Interviewer: This site on a bacterial Peptidase M15A C-terminal domain-containing protein is a largely helical patch of aromatic and aliphatic side chains among charged ones. A binder has to cover the greasy surface without stranding those charges away from water.

The target is: MILKEGVRTLGVSRELIIAFIIVNEVFRYFDYQFVVTSITDSKHSYKSLHYSGNAFDLRTRHIKDSKIIETIVNVIKERLGKDYDVVLEPDHIHIEYQPVF

The starting nanobody is: DVQLVESGGGLVQAGGSLGLSCAASGTTSRNLAMGWYRQAPGKQREMVATSKAFGVTKYADSAKGRFTISRDNAKNTVYLQMNSLKPEDTAVYYCNYQRINGDSGSEDYWGQGTQVTVSS

How do they meet?

Designer: Every structure and outcome here is a prediction, not a measurement. Numbering runs sequentially along each chain, without an antibody scheme.

In the binder's CDR1 loop, Arg30 pairs with target Asp31, and Leu32 lies against target Phe30, Ile68 and Thr71. In CDR2, Ala53, Phe54 and Val56 cover the area around target Tyr29 and Val75. In CDR3, Ile100 meets target Phe30 and Ile68, Ser106 hydrogen-bonds to target Asp65, and Asp108 pairs with target Lys67. Each design is compared with the best so far, its parent.

Interviewer: Would R30Y/L32F strengthen the binder's grip?

Designer: No, the predicted grip is far weaker. Tyrosine cannot keep Arg30's salt bridge to target Asp31, and phenylalanine may crowd the space Leu32 fills beside target Phe30. The design has no reliable pose, so both explanations are inferences.

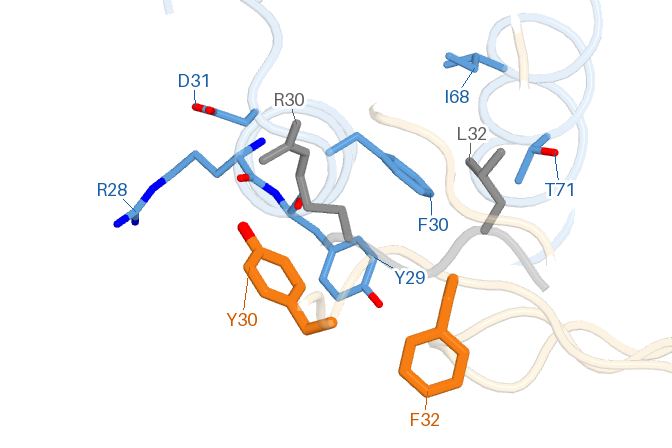
R30Y/L32F is overlaid on the parent's pose, with old side chains gray, new ones orange, and target residues, including Tyr29, Phe30 and Asp31, blue. Each close-up shows one of several predicted models, with close polar atoms joined by dashes; a bond that most other predictions lack is treated as absent in the text.

Interviewer: Describe the change in predicted affinity from R30T/F54L.

Designer: It falls steeply, and the binder's placement becomes uncertain. Threonine removes the charge facing target Asp31, while leucine replaces a ring spanning target Val26, Tyr29, Val75 and Arg79. Either loss could be responsible.

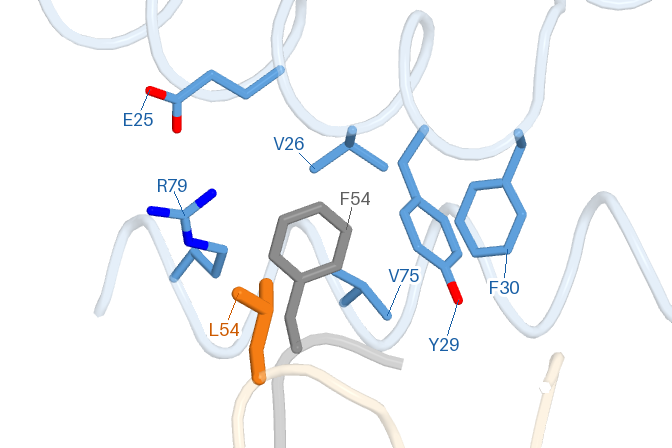
F54L is overlaid on the parent's pose near target Val26, Tyr29, Val75 and Arg79.

Interviewer: Does R30K/I100W tend to improve or spoil binding?

Designer: It tends to spoil predicted binding. Lysine keeps the charge but lacks arginine's forked hydrogen-bonding group, and tryptophan is much larger than the isoleucine against target Phe30 and Ile68. No dependable pose shows how either settles.

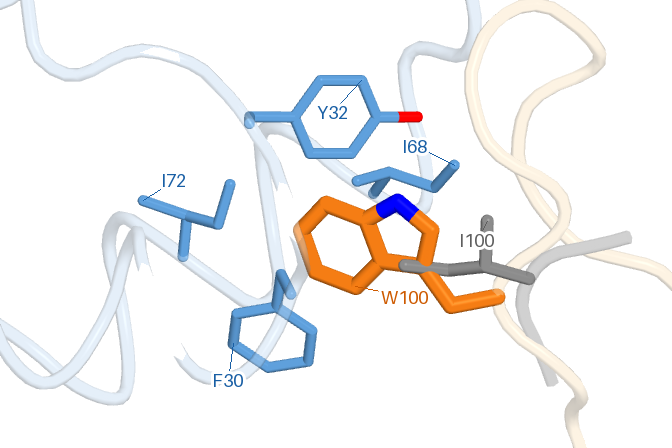
I100W is overlaid on the parent's pose near target Phe30, Tyr32, Ile68 and Ile72.

Interviewer: How should I100W alone rank against the parent?

Designer: Far below it in predicted binding, so tryptophan is enough to do damage. Its new contacts are uncertain, but it may be too bulky beside target Phe30 and Ile68. Why adding R30K softens the loss is unexplained.

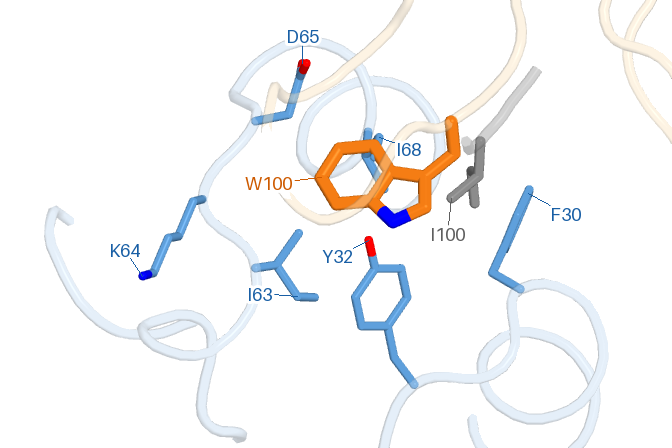
I100W is overlaid on the parent's pose near target Phe30, Tyr32, Asp65 and Ile68.

Interviewer: Would G105D tighten the grip?

Designer: No, the modelled grip weakens greatly, leaving no trustworthy pose. Binder Gly105 only grazes target Asp65 and Ile68. Aspartate may hold a negative charge too close to that Asp65.

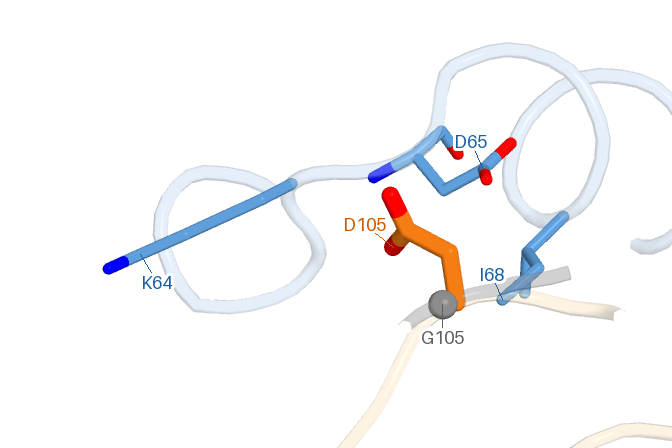
G105D is overlaid on the parent's pose near target Lys64, Asp65 and Ile68.

Interviewer: What happens to predicted affinity with L32I/S106N?

Designer: It drops sharply. Isoleucine branches nearer the backbone than leucine and may fit poorly against target Phe30, Ile68 and Thr71. Asparagine could disturb Ser106's hydrogen bonds to target Asp65. The pose is unresolved, and the two effects cannot be separated.

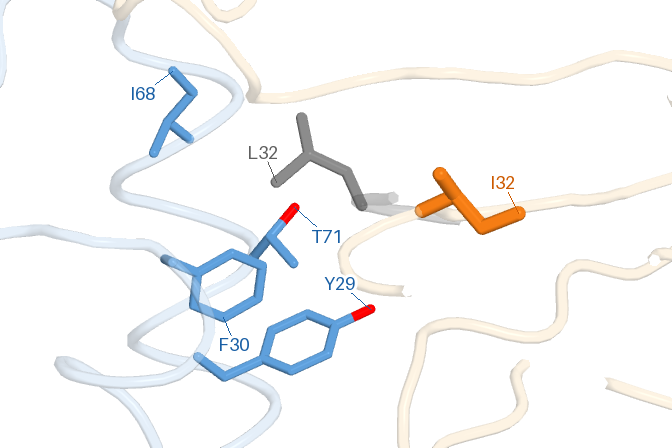
L32I is overlaid on the parent's pose near target Phe30, Ile68 and Thr71.

Interviewer: Is K52L likely to improve or spoil binding?

Designer: It improves predicted binding and becomes the parent. Lys52 in CDR2 only brushes target Thr71 and Asn74, whereas leucine rests against target Thr71 and Val75. Binder Lys58 also gains contact with target Asn74. A nonpolar side chain probably suits these methyl-bearing neighbours better than a charge that needs water.

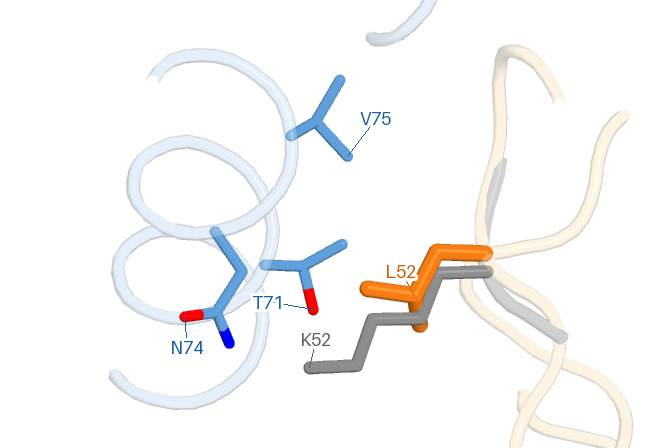
K52L is shown with target Thr71, Asn74 and Val75.

Interviewer: Where does L52I/V56Y rank against this parent?

Designer: Far below, by prediction. Isoleucine scarcely reaches target Thr71 and Val75, and the Lys58 contact with target Asn74 disappears. Tyrosine meets target Val75 and Glu78 just as valine does. Binder Ser106 gains contact with target Ile68, but looser packing at 52 or extra bulk at 56 may outweigh that.

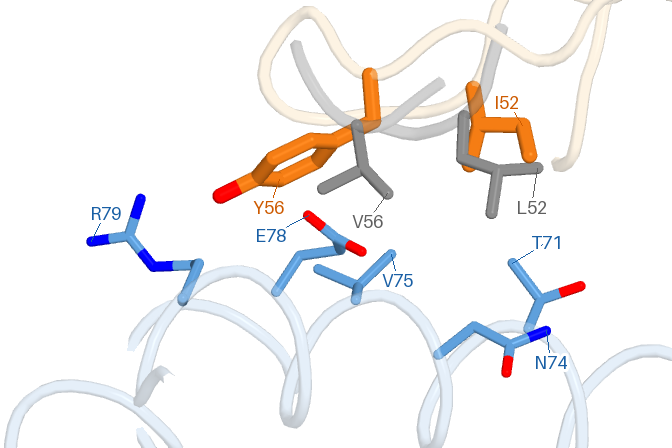
L52I/V56Y is shown with target Thr71, Asn74, Val75 and Glu78.

Interviewer: Would S104K strengthen the hold on the target?

Designer: No, predicted binding stays roughly where it is, and the parent stands. Neither serine nor lysine at this CDR3 position makes a lasting target contact in this comparison.

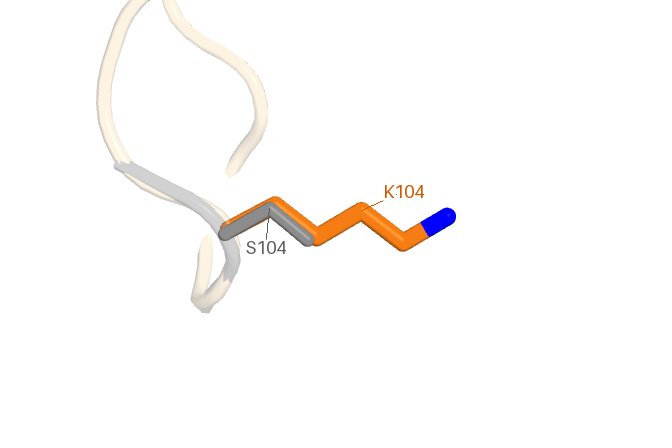
S104K is shown with no target residue close enough to draw.

Interviewer: Describe the predicted effect of A53P/G105E on affinity.

Designer: Predicted affinity rises, and both mutations carry forward. In this parent Ala53 touches target Tyr29, while proline also reaches target Phe30 and may stiffen CDR2. Glutamate, like glycine, only skims target Asp65 and Ile68. Binder Arg30 trades packing against target Tyr29 for a hydrogen bond to the target's Phe30 backbone, and binder Ile100 and Ser106 pick up target Ile68 and Lys67, respectively. Neither mutation can take sole credit.

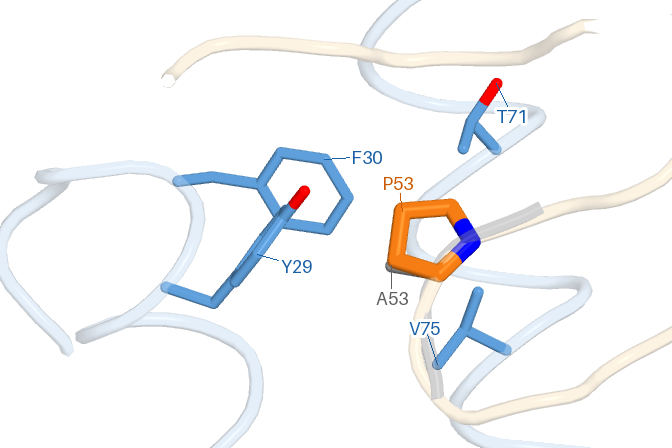
A53P is shown with target Tyr29, Phe30, Thr71 and Val75.

Interviewer: Does L32V tend to help or harm binding?

Designer: It harms predicted binding severely, and no clear pose emerges. Valine is still hydrophobic, but it probably lacks leucine's reach across target Phe30, Ile68 and Thr71. This single mutation suggests that shape matters here as well as greasiness.

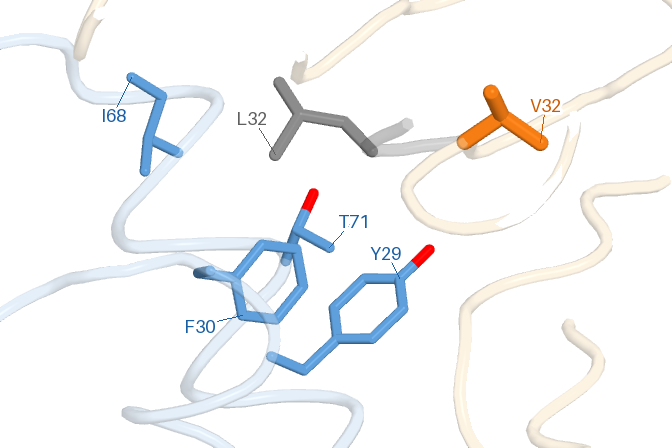
L32V is overlaid on the parent's pose near target Phe30, Ile68 and Thr71.

Interviewer: How should K58Y/S106D rank against the parent?

Designer: Far below it in computed binding, with uncertain placement. Aspartate replaces a serine that hydrogen-bonds to target Asp65, so repulsion is plausible. Tyrosine replaces a lysine only lightly touching target Asn74, and its share is unknown.

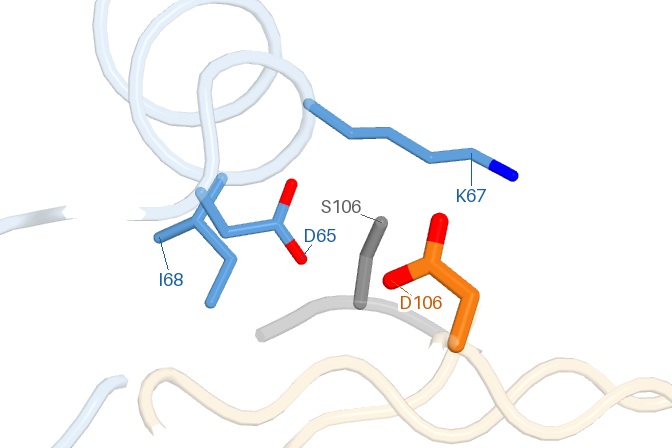
S106D is shown with target Asp65, Lys67 and Ile68.

Interviewer: Would F54Q/V56W give a firmer grip?

Designer: No, the expected grip is much weaker. Polar glutamine gives up the ring lying among target Glu25, Val26, Tyr29, Val75 and Arg79. Tryptophan may overfill valine's place by target Val75 and Glu78, although there is no convincing pose to confirm it.

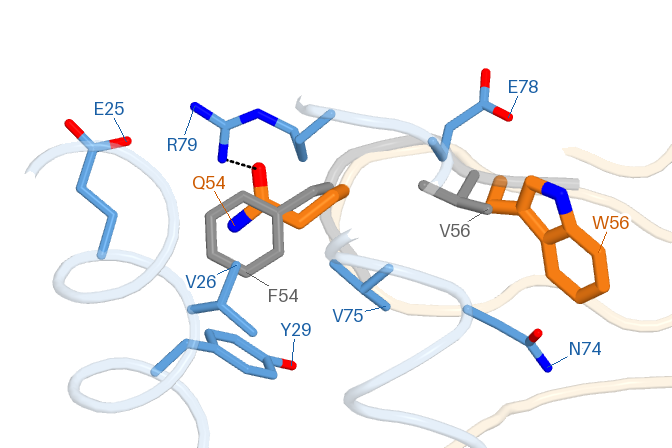
F54Q/V56W is shown with target Val26, Tyr29, Val75, Glu78 and Arg79.

Interviewer: How does predicted affinity change with L32Y/K58R?

Designer: It falls a long way, and the new contacts cannot be assigned. Arginine preserves the charge near target Asn74, while tyrosine puts a large ring and a hydroxyl where leucine meets target Phe30 and Ile68. A need for leucine's shape would fit all the mutations at 32 so far, though K58R may contribute.

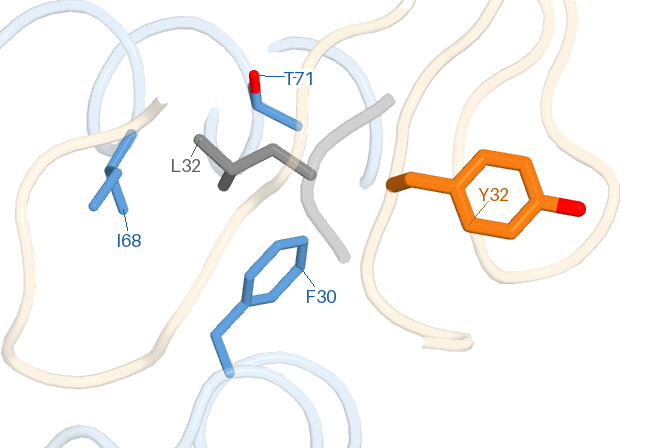
L32Y is shown with target Phe30, Ile68 and Thr71.

Interviewer: Does N31F/S104K tend to improve or spoil binding?

Designer: It improves predicted binding, and this design becomes the parent. Here Ser104 has a backbone hydrogen bond with target Asp65. Lysine instead lies against target Asp31 and Tyr32, forming a salt bridge with that aspartate and a hydrogen bond to its backbone.

Binder Asn31 hardly touches the target in this parent, whereas Phe31 hydrogen-bonds to target Tyr29 through its own backbone, leaving the ring's role unclear. Binder Arg30 moves its hydrogen bond from the target's Phe30 backbone to that of Tyr29 and packs there again. Since S104K alone is neutral in an earlier parent, any benefit may depend on Phe31 or the intervening mutations.

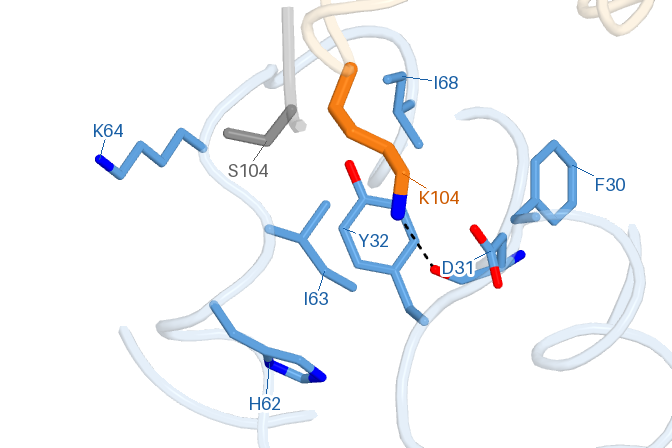
S104K is shown with target Phe30, Asp31 and Tyr32.

Interviewer: Where should P53A/E105G rank against this parent?

Designer: Below it in predicted binding. The restored starting residues keep much the same contacts, so the difference may be indirect. Binder Arg30 loses its packing and hydrogen bond with target Tyr29, and binder Leu32 loses target Lys67. A salt bridge from Arg30 to target Asp31 and a backbone hydrogen bond from Lys104 to target Tyr32 apparently fail to compensate.

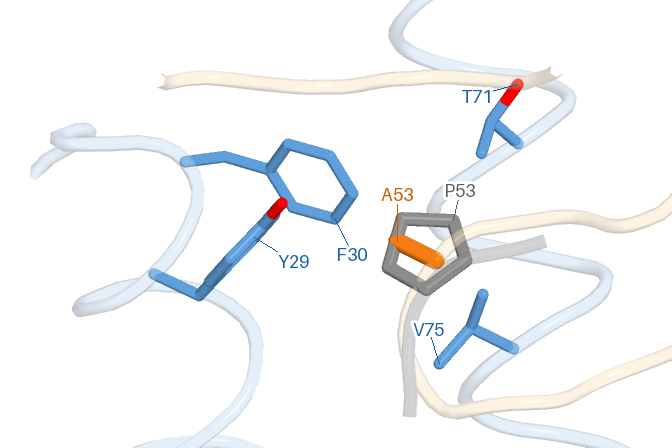
P53A is shown with target Tyr29, Phe30, Thr71 and Val75.

Interviewer: Would F54Y/E105G strengthen the grip?

Designer: No, it weakens the predicted grip. Tyrosine keeps phenylalanine's partners except target Glu25, and its hydroxyl may be awkward to bury. Position 105 still only grazes the target, while binder Lys104 gains a backbone hydrogen bond to target Tyr32. These contacts do not settle which mutation causes the loss.

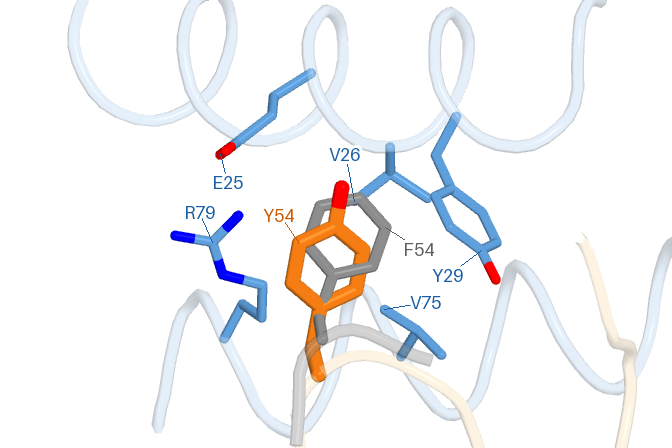
F54Y is shown with target Glu25, Val26, Tyr29, Val75 and Arg79.

Interviewer: Describe the change in predicted affinity from P53Y/E105D.

Designer: It falls heavily. Tyrosine keeps proline's contact with target Tyr29 but loses target Phe30, and aspartate sits close to the like charge of target Asp65. Glutamate's longer chain may let its charge escape that repulsion. Binder Arg30 also lets go of target Tyr29, and binder Leu32 of target Ile68.

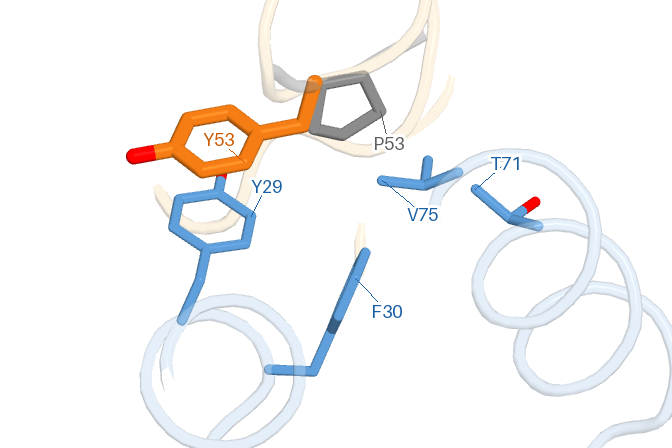
P53Y is shown with target Tyr29, Phe30, Thr71 and Val75.

Interviewer: Which design is best overall?

Designer: The one carrying N31F/K52L/A53P/S104K/G105E. It is predicted to bind far better than the start, with a confidently modelled interface.

Its sequence is: DVQLVESGGGLVQAGGSLGLSCAASGTTSRFLAMGWYRQAPGKQREMVATSLPFGVTKYADSAKGRFTISRDNAKNTVYLQMNSLKPEDTAVYYCNYQRINGDKESEDYWGQGTQVTVSS

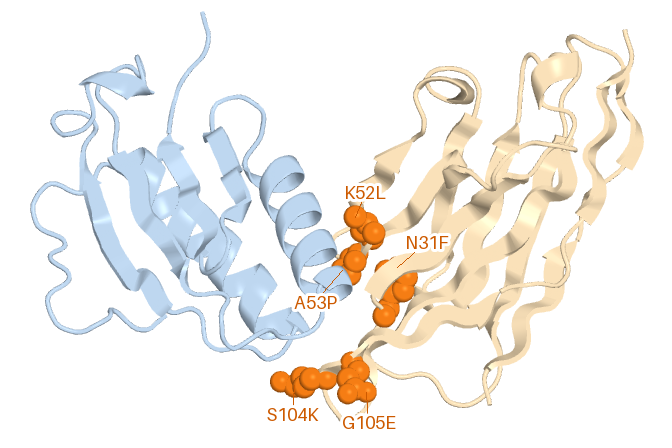
The whole final complex shows the target in pale blue and the binder in pale orange, with side chains that differ from the start as orange spheres.

Interviewer: What does this target want from a binder?

Designer: The predictions favor a closely fitted hydrophobic core. That means binder Leu32 and Ile100 against target Phe30 and Ile68, Leu52 and Val56 against target Val75, and the Phe54 ring among target Val26, Tyr29 and Arg79. Binder Pro53 and Glu105 are favored as a pair, as are Phe31 and Lys104.

Around that core, they favor complementary polar groups: Arg30 at the target's Tyr29 backbone, Lys104 at target Asp31 and a small hydrogen-bonding Ser106 at target Asp65. Binder Asp108 pairs with target Lys67, though no mutation tests it.

The clearest things to avoid are valine at 32, tryptophan at 100 and aspartate at 105. Paired mutations also cast doubt on isoleucine at 32 or 52, large rings at 32, 53 or 56, and replacing Arg30, Phe54 or Ser106 in the binder.